# Mutations in a minibinder against a SocA-like Panacea domain protein

The target was the antitoxin SocA-like Panacea domain-containing protein.

Target sequence: MVLLNQVSDWFLSKESMTHKKLQKLCYYAQAWYCALYNDGPLFENEIQAWVHGPVIPDLYHRYSCYGWEPIPKVDFNEGILNERVLNILDSVYSTYGPYDGDQLEASTHSETPWQNARKGLEPWEPGTEVITYKAMRDFYKALYEQGQAD

Starting minibinder: NNDDEENYTEEEKEEFLKEFLMQLEAAKPHGSDGIFEKYKKVIKEAVAKGKVRYVKIFIKYMAV

In silico complex, binder last:
């Protein structure tokens, strides 16, 4: 288990990016960690199903001041993270890092963890329903297993 | 609790829609046209139902 800010700073060490993109990358890091490992979440901060995809409210409060503008690239000491964490972050960034925040939003909207937490809401309606570790684990583990058969 | 009771005239809805679409276009990042066309449809539908407060919140949190 690591701190949320270590995960977000790791992604920002790779490139400057919008707040929306950072949120979705941190979501995918948590989701895939839950799917691939049994030792608990990557980080303990909750993820909520907001209108434009999964959002970590603690991360939102840190970066809301940027609005639509990219958050600057930062320096990060990878030596503070263990090999498993670094491997999952590298894999998530390789898979999702080529996309912008709007493309990643669209990806999360097509996946059941976000969709199920939005049940009963119109597309424009705000919601704060938590996307559970189990919901993330179940969907992305199944996705991983499907990809192994392909 | 009373969001469904926002009763606007059709003229008022037209003015809100114009204002919201102007805000959306002004805020649109480069290269996001496809998603912003979907946002326009969502906003049009919501304003038609009188959900002006929810659209204000929708636009406020578009950056995440």

All structures and effects on binding were computed, not measured.

1. The first variant introduced F58K and A63R into the starting binder, our initial baseline, and was predicted to destabilize the complex severely. F58, in helix 3, had rested against target residues V51, H52 and W124, while A63, in the C-terminal tail, had lain against the target's G67 and W68. The variant could not be placed reliably. Long, charged side chains probably suited these largely aromatic surfaces poorly, though either mutation could have been responsible.

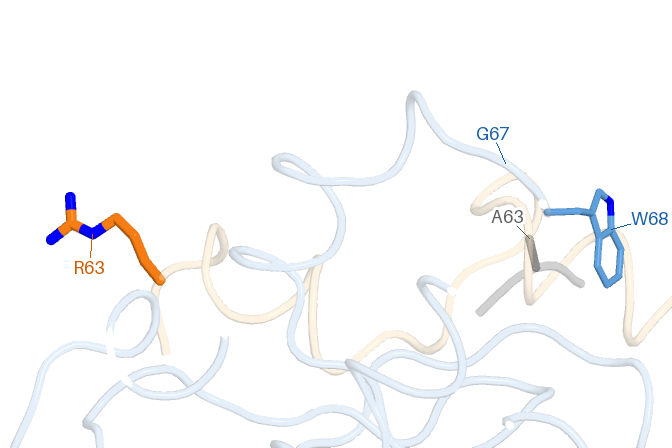
A63R near target G67 and W68, with the variant laid onto the earlier pose, the old side chain gray, the new one orange and target residues blue. Each close-up shows one of several predicted models, with close polar atoms joined by dashes; the discussion ignores those that don't recur across predictions.

2. V64D, at the binder's last residue, was predicted to be strongly deleterious. The valine had nestled among target residues H19, W50, V55 and Y60, with its backbone hydrogen-bonded to the target's K24. With aspartate, no dependable binding mode emerged. The likely reason was the cost of taking a charged side chain out of water and into a mostly hydrophobic pocket.

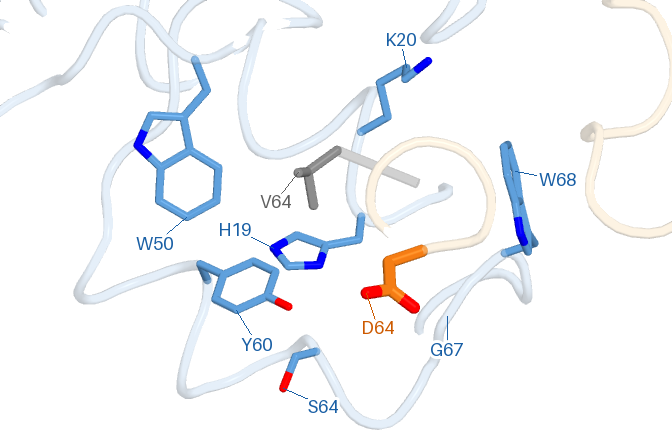
V64D laid onto the earlier pose, with target residues including H19, K20, W50 and Y60.

3. F58Y was predicted to stabilize the complex greatly, and it became the baseline. Tyrosine kept phenylalanine's contacts with target V51, H52 and W124, including the backbone hydrogen bond to H52. Elsewhere, binder K38 gained a hydrogen bond to target H109, binder P29 left target W68, and binder Y39 lost its hydrogen bond to target H52. The added hydroxyl had no evident partner, so the contacts did not explain the size of the gain.

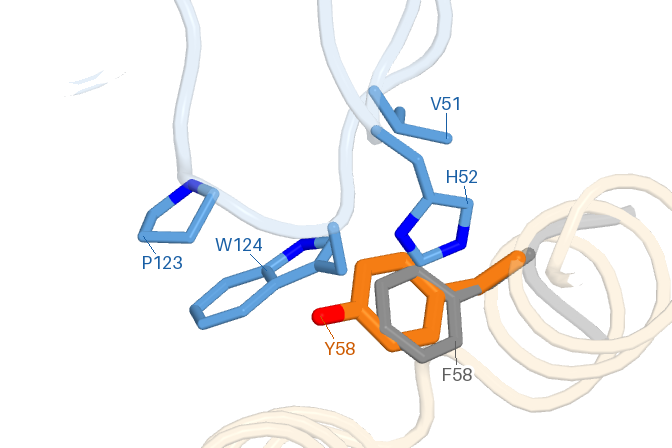
F58Y beside target V51, H52, P123 and W124.

4. Next came I35L with Y54A, a pair predicted to be neutral and not carried forward. In helix 2, leucine lay against target D102 and E105 just as isoleucine had. In helix 3, Y54 had covered target W124, E125 and P126, whereas alanine only grazed W124 and P126. The large ring therefore seemed dispensable, unless the leucine made up for its loss.

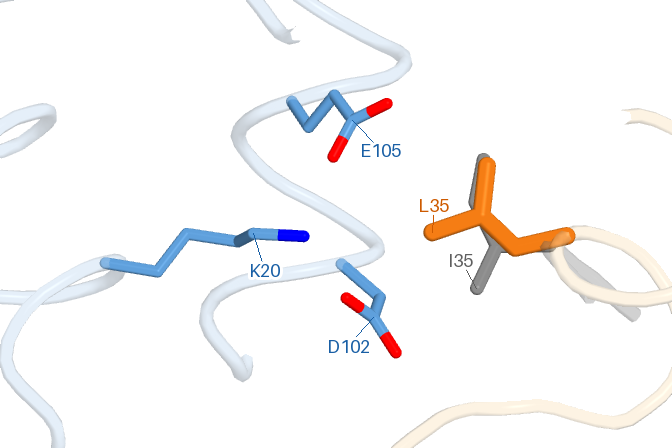
I35L with target K20, D102 and E105.

5. For G31L, in the loop between helices 1 and 2, the prediction was strongly deleterious. Glycine had made no lasting target contact, and leucine merely brushed target H52, but the binder shifted. Its H30 reached target D102, and its I35 moved from there to target W124. Hydrogen bonds from binder K38 and Y39 to target H109 and K20, respectively, disappeared. In this sequence, the extra bulk apparently favored a poorer placement.

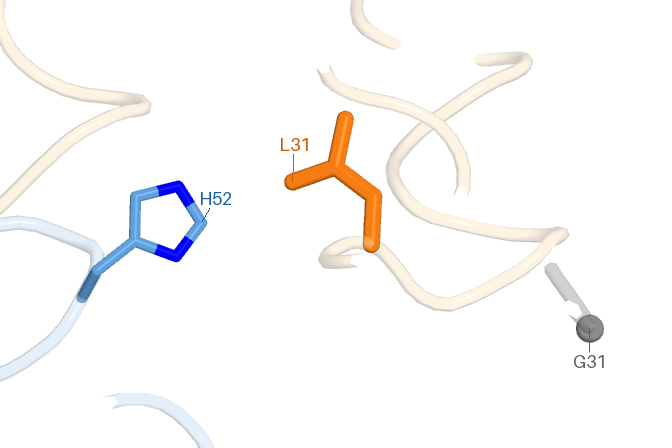
G31L near target H52, with the old binder laid onto the new pose.

6. Together, K51R and V64L were predicted to destabilize the complex sharply. K51, in the loop before helix 3, had leaned on target W124, and V64 had occupied the pocket beside target W50 and Y60. The variant's position was too uncertain to assign new contacts. Leucine, though hydrophobic, may have been too long for that pocket, but the arginine could not be ruled out.

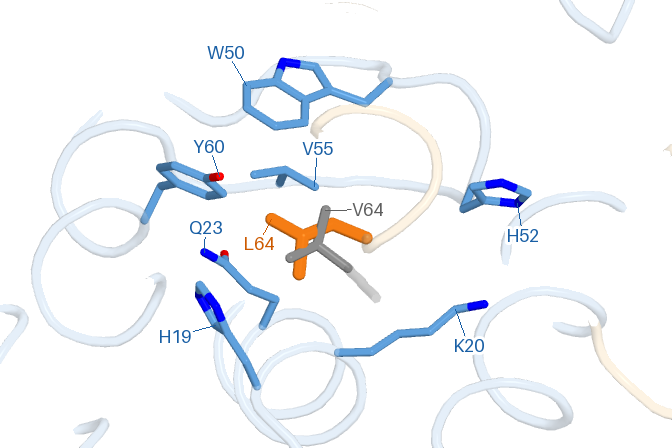
V64L among target residues including H19, W50, V55 and Y60.

7. Combining V42I in helix 2 with M62L in the tail was predicted to be highly deleterious. V42 had sat against target P123 and W124, while isoleucine hardly reached W124. Leucine stayed on target H52 but lost methionine's contact with target W68, and its backbone hydrogen bond switched from target K20 to H52. The binder shifted, bringing its I35 and K38 onto target W124. Shape seemed to matter at one or both sites, since both remained hydrophobic.

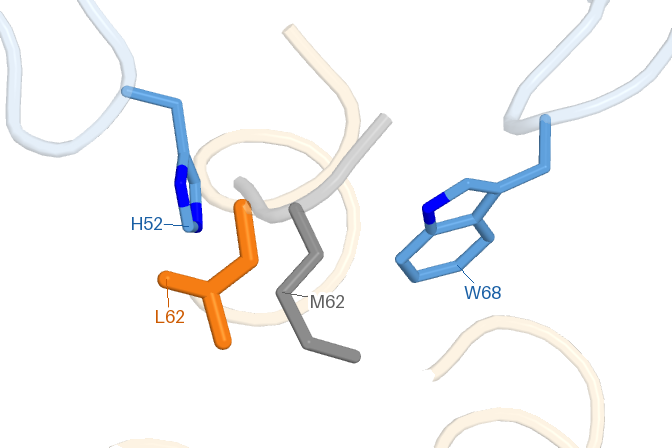
M62L with target H52 and W68.

8. The variant carrying D33G and V64M was predicted to destabilize the complex greatly. D33, in helix 2, had no consistent target partner, and the variant gave no trustworthy arrangement to inspect. Methionine may have overfilled the valine's pocket, as suspected for leucine. Glycine could also have loosened the helix, so the cause remained unresolved.

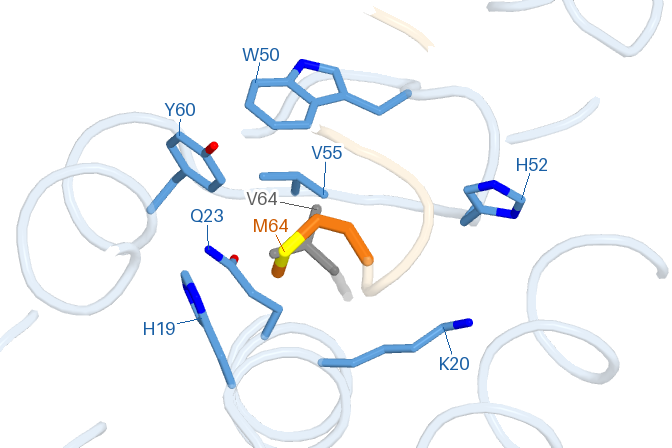
V64M with surrounding target residues, including H19, W50, V55 and Y60.

9. A27Y, in helix 1, was predicted to be neutral, leaving the baseline unchanged. Alanine and tyrosine both touched target W68. There appeared to be room for a ring here, but offering the tryptophan an aromatic neighbor brought no evident advantage.

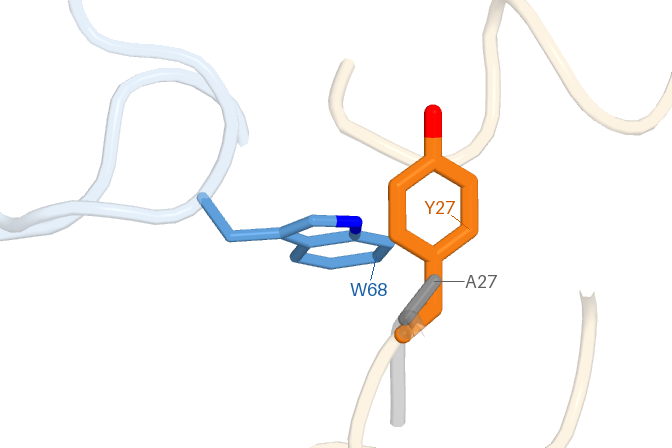
A27Y next to target W68.

10. Pairing V42M with Y58H gave a strongly deleterious prediction. Methionine preserved valine's contacts with target P123 and W124. Histidine hydrogen-bonded to target H52 and still touched W124, but no longer reached V51. Binder Y39 also regained its hydrogen bond to target H52, while binder M62 lost contact with it. The smaller, more polar ring may have filled the site less well, although it was never tested alone.

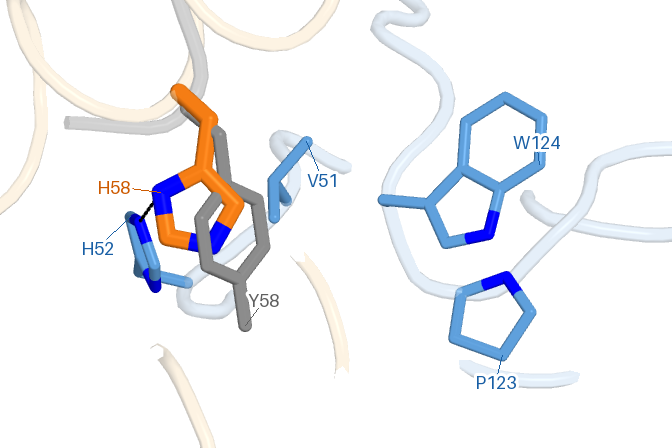
Y58H beside target V51, H52, P123 and W124.

11. With I57M, in helix 3, the predicted effect was neutral, and the baseline kept isoleucine. That residue had rested on target P126, whereas the more flexible methionine found no persistent partner. This contact therefore seemed to contribute little.

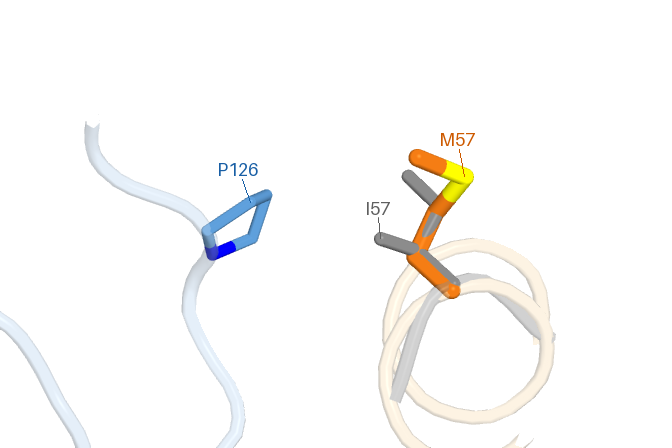
I57M near target P126.

12. A27Y returned alongside E45K, and the pair was predicted to be neutral, so neither was kept. Tyrosine again met target W68. E45, in helix 2, had touched target W124 while lying near the negative charge of target E122. Lysine removed that like-charge pairing but only skimmed W124. Either the repulsion was minor, or its relief was offset by lost packing.

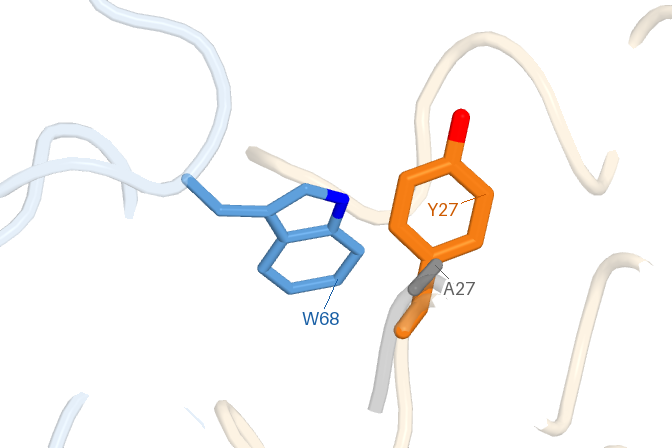
A27Y, from the variant also carrying E45K, beside target W68.

13. G31L and A63N together were predicted to be beneficial, and both joined F58Y in the baseline. This time L31 lay against target W68. N63 retained alanine's backbone hydrogen bond to target K20 and its contact with W68, while adding packing and a hydrogen bond to the backbone of target G67. At target H52, binder Y39 gained a hydrogen bond and binder M62 lost contact. Since G31L alone had fared much worse, the asparagine may have steadied the tail enough for leucine to settle on W68. A63N was not tested by itself.

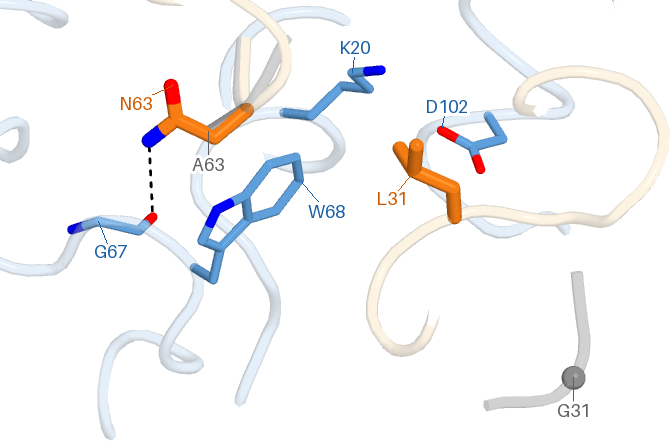
A63N and G31L with target K20, G67, W68 and D102.

14. I57V plus Y61F, both in helix 3, was predicted to destabilize the complex severely. Valine scarcely reached target P126, while phenylalanine kept tyrosine's contacts with target W50 and Y60. Yet the binder moved: its L31 left target W68, and its S32 lost hydrogen bonding to target D102. The earlier tolerance of I57M cast suspicion on Y61F, but the mutations were not separated, and no contact explained a need for the hydroxyl.

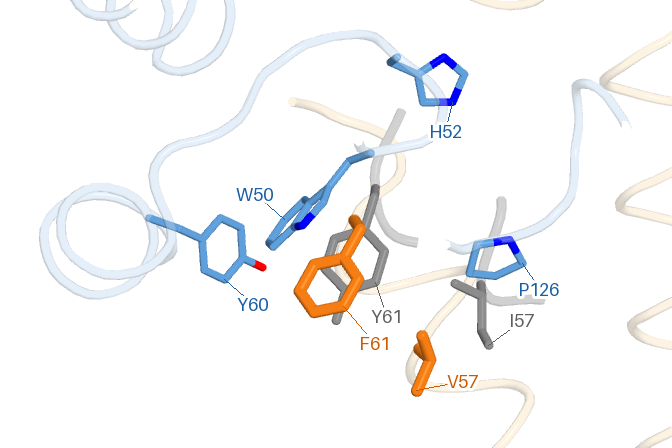
Y61F and I57V with target W50, H52, Y60 and P126.

15. Y54W was predicted to leave the stability of the complex about the same, and it was not retained. Tryptophan covered target W124, E125 and P126, as tyrosine had. Taken with the earlier alanine variant, this suggested that side-chain size mattered little here.

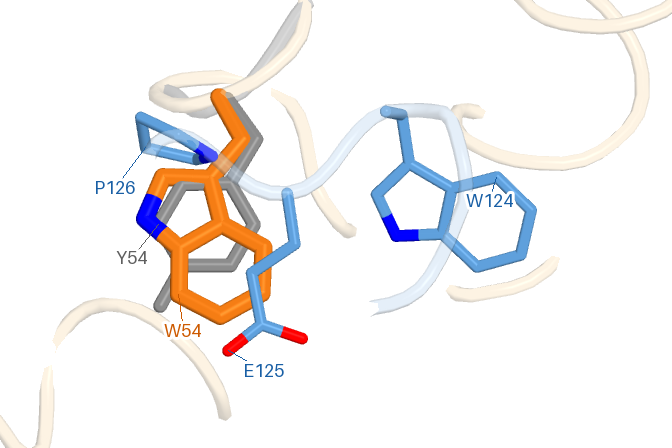
Y54W alongside target W124, E125 and P126.

16. The prediction for K38S, in helix 2, was neutral, and the baseline stood. Lysine had hydrogen-bonded to target H109, while the short serine made no regular contact. That bond had appeared with F58Y, but it seemed expendable, perhaps because water could satisfy the same groups.

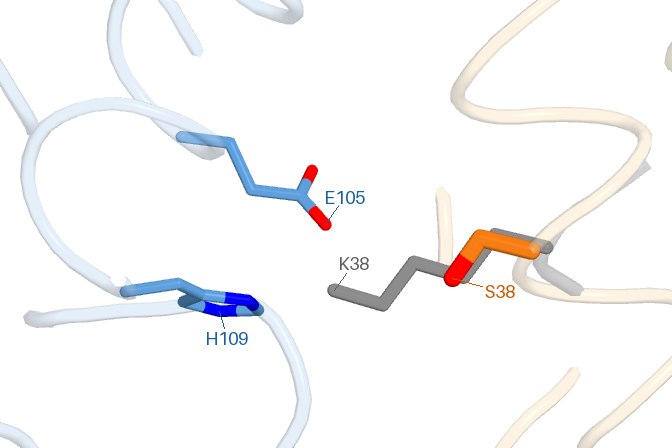
K38S near target E105 and H109.

17. Y54A combined with Y58F was predicted to be neutral and was not adopted. A54 still touched target W124 but gave up E125 and P126. F58 matched tyrosine's contacts with target V51, H52 and W124, including the backbone hydrogen bond. Reversing a previously large gain thus had no clear cost here, suggesting that tyrosine's advantage depended on the rest of the binder.

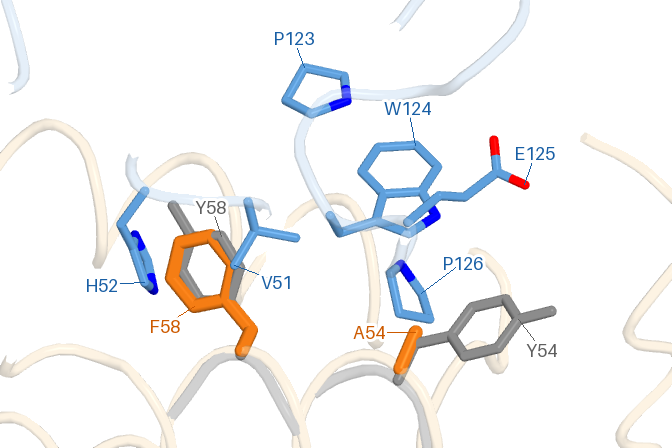
Y58F and Y54A with target V51, H52 and P123 through P126.

The best design overall was variant 13, carrying G31L, F58Y and A63N. It was predicted to form a far more stable complex than the starting binder, and its interface was modelled with confidence.

Final sequence: NNDDEENYTEEEKEEFLKEFLMQLEAAKPHLSDGIFEKYKKVIKEAVAKGKVRYVKIYIKYMNV

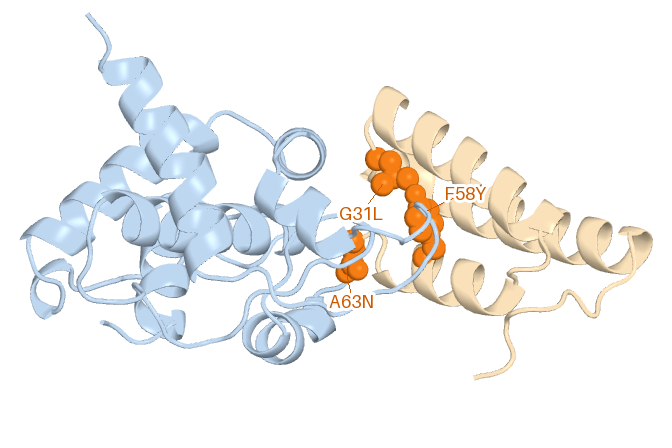
The whole final complex, with the target pale blue, the binder pale orange and the side chains that differ from the start as orange spheres.

What did this target want from a binder? The predictions favored a closely fitted helix 3 and tail. That meant valine at binder position 64, in the pocket of target H19, W50, V55 and Y60, and tyrosine at binder position 58, against target V51, H52 and W124, although phenylalanine sufficed in one setting. They also favored asparagine at binder position 63, bonding to the backbone of target G67, paired with leucine at binder position 31 on target W68.

Binder V42, Y61 and M62 looked worth preserving for their packing on the target's aromatic residues, though that evidence came only from double mutations. Binder S32 and Y39 supplied hydrogen bonds around target D102 and E105 but were never varied. Binder positions 27, 35, 38, 45 and 54 tolerated the substitutions tried, and position 57 accepted methionine.

The predictions argued most directly against aspartate at binder position 64 and against G31L without A63N. With less certainty about the cause, they also disfavored longer side chains at position 64, lysine or histidine at 58, and arginine at 63.